Engineer: The target is a DUF3906 domain-containing protein from Bacillaceae, possibly just one domain of it: MNLYRFEVELEDTSVEVIVAASADEVAFDTAEKEVEKNYLKLPIISSITLLEKKPIKKAVGFVIE

The starting design is a nanobody, numbered sequentially along its chain: ELQLVESGGGLVQAGGSLTVSCAASGDTFSIIRIGWSRQAPGKERELVAEIVRETTPKYADTVKGRFTISRDNAKNTLYLQMNSLKPEDTAMYYCAAFTKSGYGIRTRHWGQGTQVTVSG

The predicted pose of the binder on its target:
């Protein structure tokens, strides 16, 4: 189980998405779905970049600057 | 490098039908999503239809029931069958593929587009 931080670029803005998942492919797919949920119509995702990944063995987190 | 080339655009009367095609070449095994977007003059680009690997296609609400996306994996070709065309469907139609572009990176690649013009 890992904690993932993604940058998801849309055409005119970007958002960061935090995902807890057991595998990289699941984390990417989850990030896409979470972004799609936040919009009334399907957004055009230009890119998804994995910024950080940490194992979840105990309490973990990221600094967001 | 992945290349996407659209063809089949043209002028069609309202109520008519048209099929546009997208030939994919190069690094095609990295494609995880492939689909069509469109942009009319003065408007934002919008997603029209997309296929995710083996799953059911997704469509924008404005084209559901009229447009059908399909692909021929043997030919690396994506199709968009457009029926019951309306003047509002007039746009540049872009093929786009969402690919694995390296470790931890997925990116969308665009073709140059093919113009579809629907006259009433």
């Amino acid at each position: 189980m890992n904690l993932y931080r993604f940058e998801v670029e849309l055409e005119d803005t970007s958002v960061e998405v935090i995902v807890a998942a057991s595998a990289d492919e699941v984390a990417f797919d989850t990030a896409e779905k979470e972004v799609e949920k936040n919009y009334l119509k399907l957004p055009i995702i230009s890119s998804i970049t994995l910024l950080e990944k940490k194992p979840i063995k105990k309490a973990v987190g990221f600094v967001i600057e | 490098e992945l290349q996407l080339v659209e063809s089949g655009g043209g002028l069609v009367q309202a109520g008519g039908s048209l099929t546009v095609s997208c030939a994919a070449s190069g690094d095609t095994f990295s494609i995880i999503r492939i689909g069509w977007s469109r942009q009319a003059p003065g408007k934002e680009r919008e997603l029209v239809a997309e296929i995710v690997r083996e799953t059911t296609p997704k469509y924008a609400d404005t084209v559901k029931g009229r447009f059908t996306i399909s692909r021929d994996n043997a030919k690396n070709t994506l199709y968009l069958q457009m029926n019951s065309l309306k003047p509002e469907d007039t746009a540049m139609y872009y093929c786009a593929a969402f690919t694995k572009s390296g470790y931890g990176i997925r990116t969308r690649h665009w073709g140059q587009g093919t113009q579809v013009t629907v006259s009433g």

How does it sit?

Analyst: The complexes here are modelled, and every binding outcome is a prediction drawn from them, not a measurement. The binder's CDR3 runs along a target strand, with Gly104, Arg106 and Arg108 making backbone hydrogen bonds to target Leu50, Ile48 and Ser46. Binder Arg33, Arg53, Lys58, Lys100 and Arg106 form salt bridges with a helical face carrying target Glu25, Asp29, Glu32 and Glu36. The nanobody's framework rests against target Leu42 and Ile44.

Engineer: Binder Arg106 pairs with target Glu25, Asp29 and Glu32 and lies against Phe28. What does Arg106→Leu do?

Analyst: Predicted binding is about the same, so the start remains the running best. The pose changes, however, and the leucine's backbone bonds to target Leu50. This mutant therefore says little about leucine in the original pose.

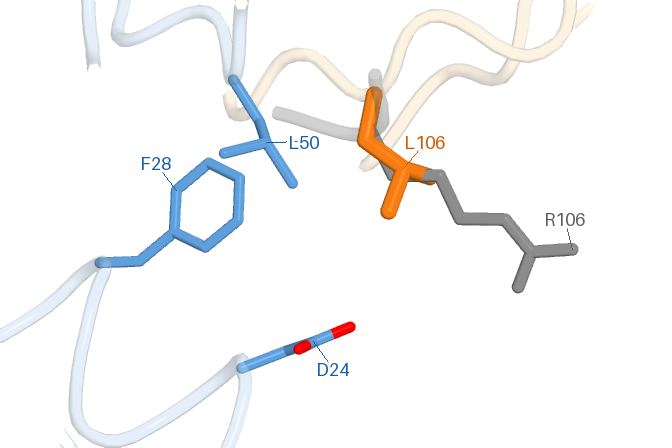
Arg106→Leu near target Asp24, Phe28 and Leu50, with the old binder laid onto the new pose, the old side chain gray, the new one orange and target residues blue. These views use one predicted model apiece and draw its polar contacts as dashes; the description keeps to bonds found in a majority of the models.

Engineer: And Arg106→Tyr, replacing the same salt bridges?

Analyst: The predicted effect is negative. No reliable pose emerges, probably because a neutral ring cannot balance the clustered acids.

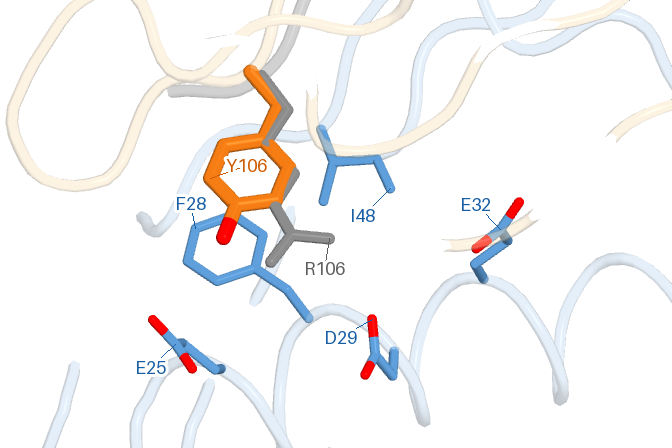
Arg106→Tyr with target Glu25, Phe28, Asp29, Glu32 and Ile48.

Engineer: In CDR3, Lys100 forms a salt bridge with target Glu25. What about Lys100→Arg?

Analyst: It is predicted to improve binding and becomes the running best. The bridge persists, and arginine's broad guanidinium group may meet the carboxylate with better geometry.

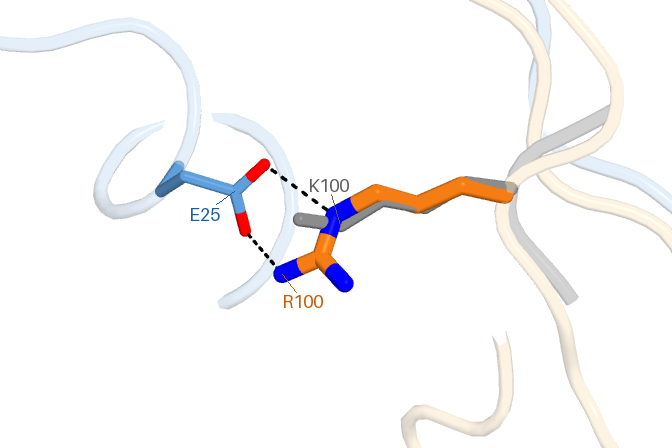
Lys100→Arg with target Glu25.

Engineer: Binder Gly104 holds target Leu50 through the backbone. How does Gly104→Tyr fare?

Analyst: The predicted effect is neutral, and glycine stays. Tyrosine keeps the hydrogen bond and leans on Leu50, but that extra contact brings no evident benefit.

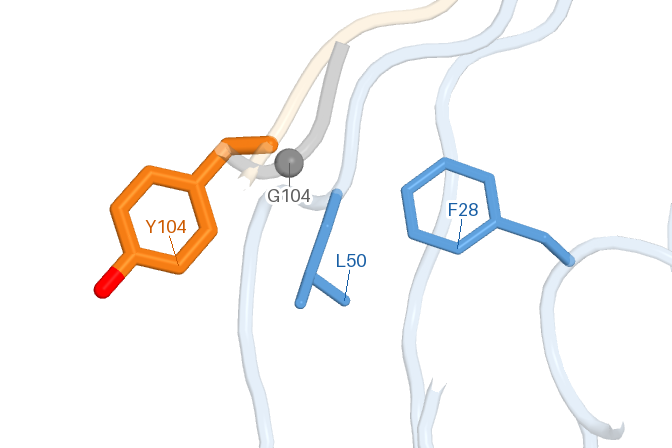
Gly104→Tyr with target Phe28 and Leu50.

Engineer: What about Arg106→Phe, where the arginine meets the target's acids and Phe28?

Analyst: It is predicted to impair binding severely. The binder has no dependable placement, which suggests that an aromatic ring cannot make up for the lost charge.

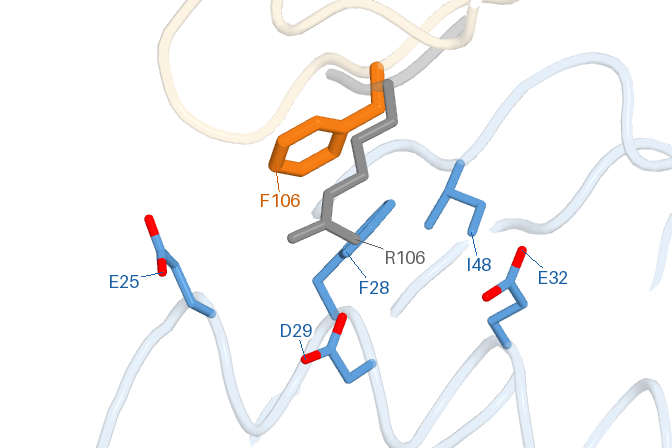
Arg106→Phe with target Glu25, Phe28, Asp29, Glu32 and Ile48.

Engineer: In the running best, CDR3's Thr107 only grazes target Ser46 and Ser47. What follows from Thr107→Leu?

Analyst: The predicted effect is positive, and leucine is carried forward. Its own contact remains faint, while binder Tyr103 gains packing against target Leu50 and binder Phe98 loses it against target Ser47. The benefit may come indirectly, through how the loop settles.

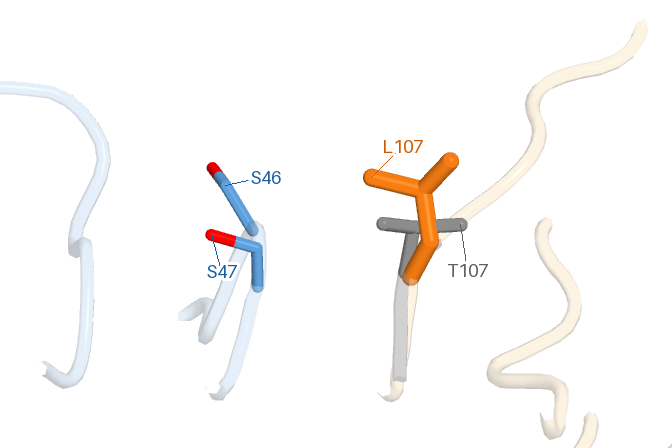
Thr107→Leu with target Ser46 and Ser47.

Engineer: Arg33 in CDR1 pairs with target Glu32. What does Arg33→Pro do?

Analyst: The predicted effect is strongly negative, and no convincing complex forms. Proline removes the charge and constrains the backbone, and either could be responsible.

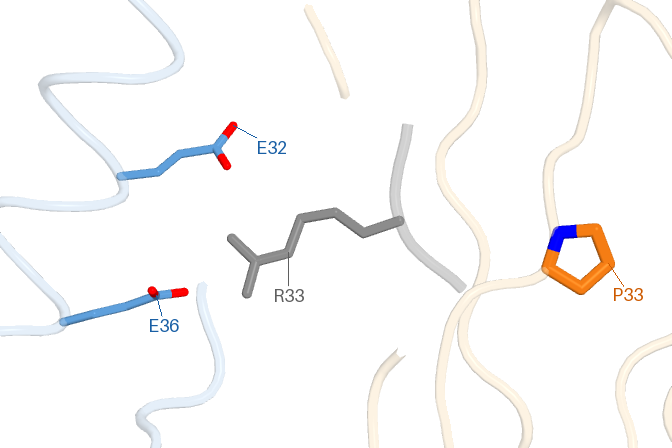
Arg33→Pro, laid onto the earlier design's pose, with target Glu32 and Glu36.

Engineer: Tyr59 in CDR2 hardly reaches target Leu42. And Tyr59→Phe?

Analyst: Predicted binding is essentially unchanged, so tyrosine stays. Phenylalanine is just as peripheral, suggesting that the hydroxyl contributes little.

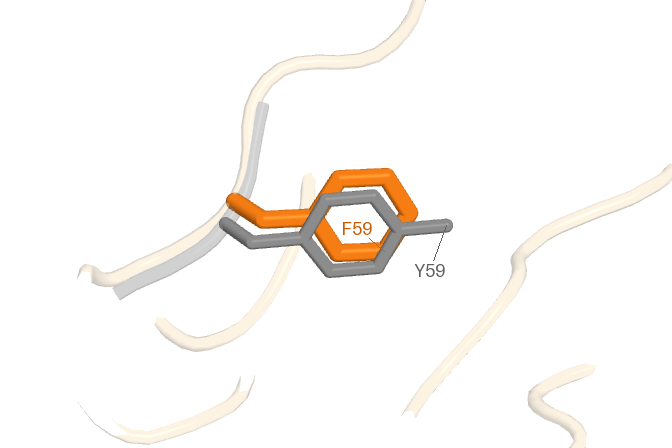
Tyr59→Phe, with no target residue close enough to be drawn.

Engineer: Suppose the arginine bridging target Glu25, Asp29 and Glu32 becomes small and polar, as in Arg106→Thr?

Analyst: That is predicted to impair binding greatly. The pose becomes uncertain, and uncharged threonine is probably too short to span those acids.

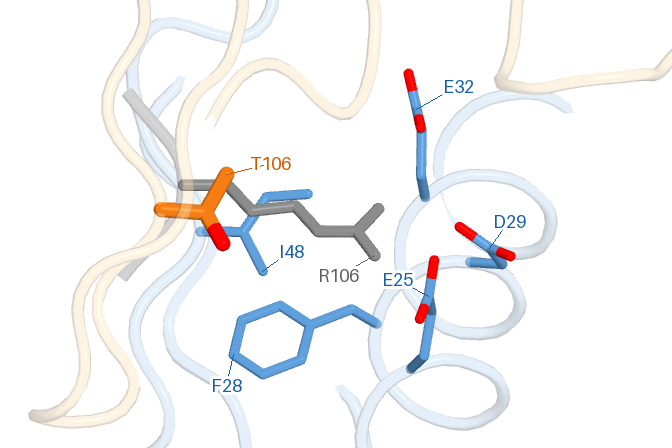
Arg106→Thr with target Glu25, Phe28, Asp29, Glu32 and Ile48.

Engineer: What about Gly104→Glu, at the backbone link to target Leu50?

Analyst: A large negative effect is predicted, with no trustworthy pose. Since tyrosine is tolerated here, size alone is an unlikely cause. More plausibly, the acidic target repels the added negative charge.

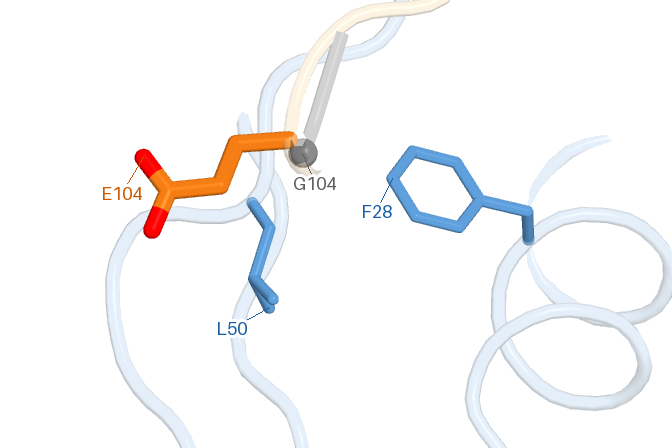
Gly104→Glu with target Phe28 and Leu50.

Engineer: Phe98 in CDR3 now presses against target Glu32, Ile45 and Ile48. How does Phe98→Met fare?

Analyst: It is predicted to improve binding greatly, making this mutant the running best. Methionine keeps only the Ile45 contact, while binder Arg53 regains a salt bridge with target Glu25. A flexible chain may let the surrounding charges pair better than a rigid ring does.

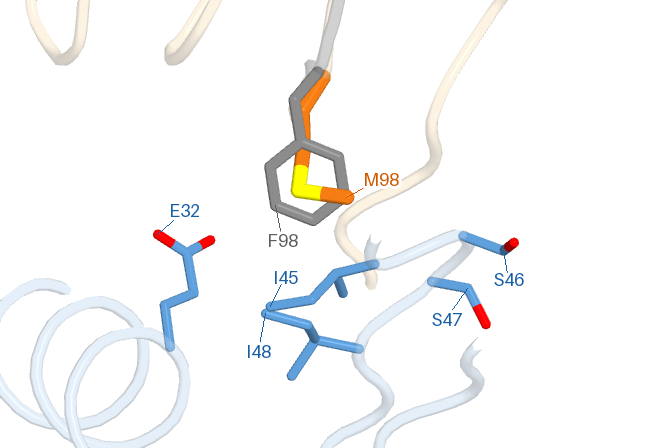
Phe98→Met with target Glu32, Ile45, Ser46, Ser47 and Ile48.

Engineer: Binder Arg106 still contacts the target's acids, Phe28 and Ile48. What happens with Arg106→Met?

Analyst: The predicted effect is strongly negative. Methionine preserves the Phe28 packing and the backbone bond to Ile48 but loses the salt bridges, which points to charge as arginine's main contribution.

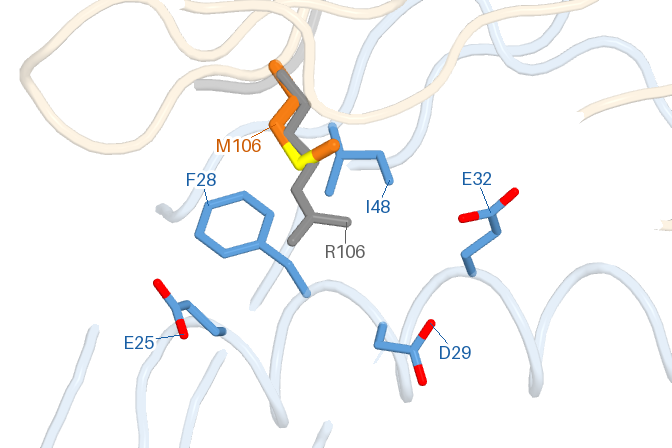
Arg106→Met with target Glu25, Phe28, Asp29, Glu32 and Ile48.

Engineer: Arg53 in CDR2 now pairs with target Glu25 and Asp29. And Arg53→Gly?

Analyst: This substitution is predicted to impair binding sharply. Glycine makes no lasting contact with the target. The missing bridges are the likely cause, though a looser loop could contribute.

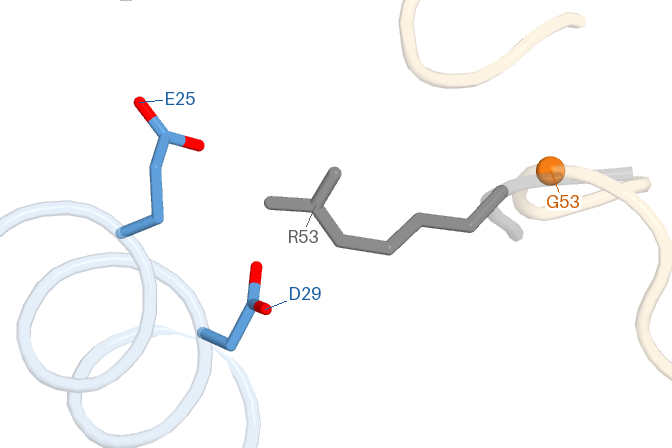
Arg53→Gly with target Glu25 and Asp29.

Engineer: Arg108 in CDR3 hydrogen-bonds to the backbone of target Ile45, and meets Ser46 through both packing and a backbone bond. What does Arg108→Gln do?

Analyst: Its predicted effect is negative. The Ser46 contacts survive, but the Ile45 bond goes, as does binder Arg33's packing against target Glu32. Glutamine may lack the reach for that bond.

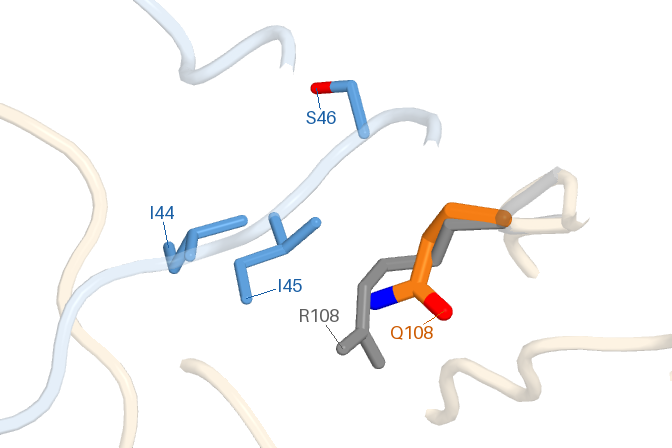
Arg108→Gln with target Ile44, Ile45 and Ser46.

Engineer: Lys58 in CDR2 pairs with target Glu36. What about Lys58→Ile?

Analyst: No clear change is predicted, and lysine stays. Isoleucine trades the salt bridge for hydrophobic contact with target Leu42, and the two may roughly cancel.

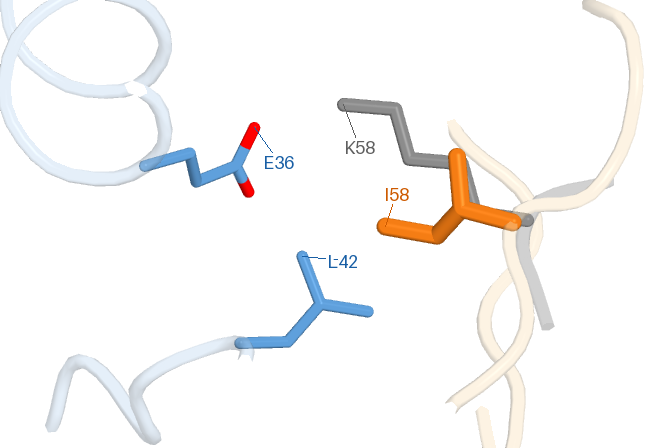
Lys58→Ile with target Glu36 and Leu42.

Engineer: How does Arg108→Lys fare, where the arginine holds target Ile45 and Ser46?

Analyst: It is predicted to impair binding severely. Lysine keeps the Ser46 backbone bond, rests on Ile45 and bridges to target Glu32 and Glu36, but loses the Ile45 hydrogen bond. Among other shifts, binder Arg33 swaps target Glu36 for Asp29, and binder Arg45 loses target Glu11. Lysine may be competing for acids that already have partners, disturbing the wider network.

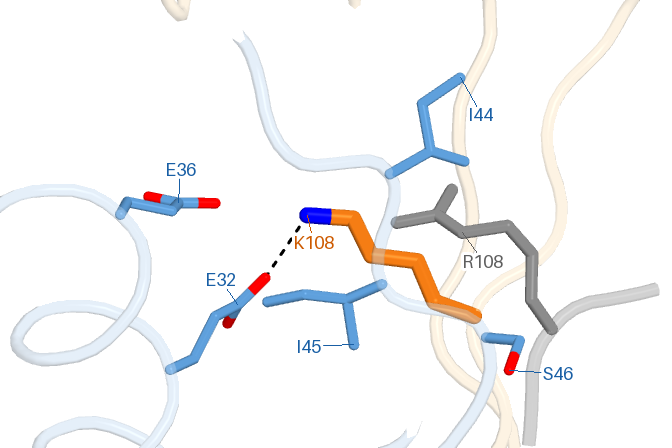
Arg108→Lys with target Glu32, Glu36, Ile44, Ile45 and Ser46.

Engineer: Binder Leu107 just brushes target Ser46 and Ser47. What does the reversal Leu107→Thr do?

Analyst: The predicted effect is strongly negative, so leucine stays. Threonine brushes the same serines, and the contacts do not explain the difference.

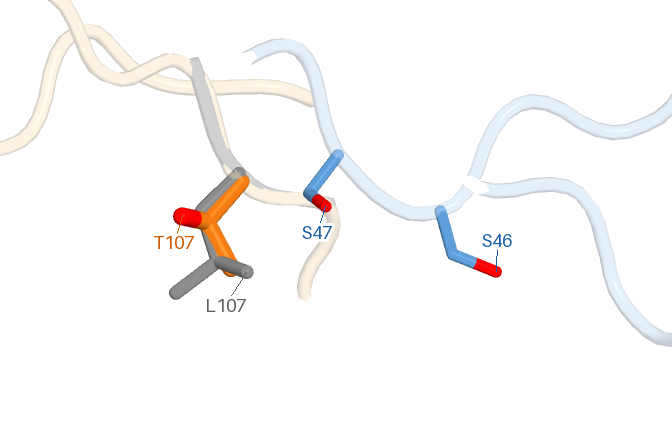
Leu107→Thr with target Ser46 and Ser47.

Engineer: Ile105 in CDR3 lightly touches target Phe28, Ile48 and Thr49. And Ile105→Tyr?

Analyst: Predicted binding holds about level, and isoleucine stays. Tyrosine settles against Thr49, a contact that apparently adds little.

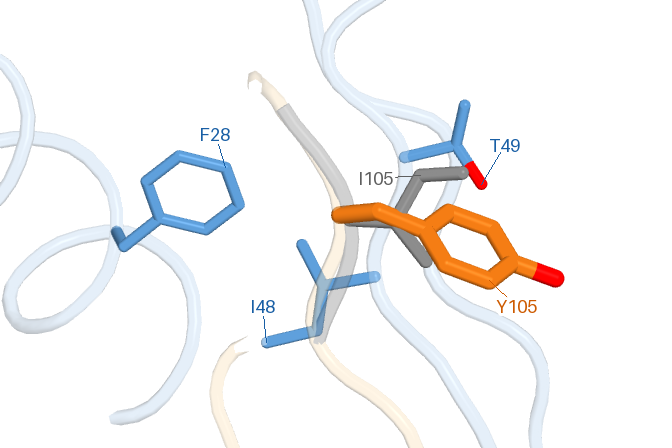
Ile105→Tyr with target Phe28, Ile48 and Thr49.

Engineer: Which design ranks best overall?

Analyst: The one combining Phe98→Met, Lys100→Arg and Thr107→Leu, which has a confidently modelled interface and is predicted to bind far better than the start: ELQLVESGGGLVQAGGSLTVSCAASGDTFSIIRIGWSRQAPGKERELVAEIVRETTPKYADTVKGRFTISRDNAKNTLYLQMNSLKPEDTAMYYCAAMTRSGYGIRLRHWGQGTQVTVSG

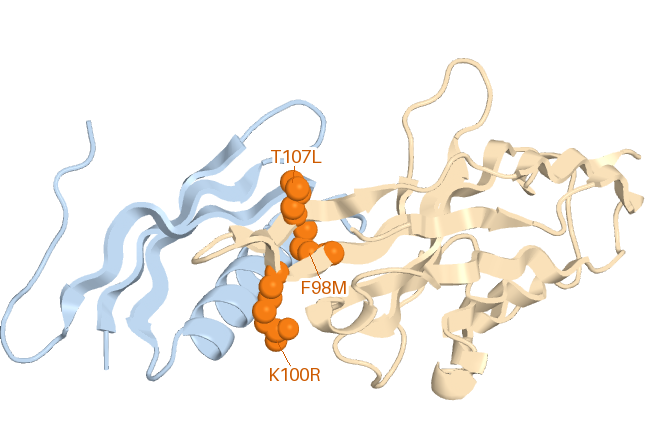
The whole final complex, with the target pale blue, the binder pale orange and side chains that differ from the start as orange spheres.

Engineer: What does this target want from a binder?

Analyst: The predictions favor arginines at binder positions 33, 53, 100 and 106, facing the target's acidic helical surface, and a CDR3 backbone paired with the target's strand. They also favor arginine at binder position 108, where it reaches the backbone of target Ile45 and lysine is no substitute. Within CDR3, flexible methionine is preferred to phenylalanine at 98, and leucine to threonine at 107, despite its faint contact.

Binder positions 58, 59, 104 and 105 tolerate the hydrophobic or aromatic substitutions tried, without predicted gain. The changes to avoid are an acid at 104, proline at 33, glycine at 53, and shorter side chains at 108. Neutral residues at 106 are also disfavored, since only leucine holds level there, and it does so in a different pose.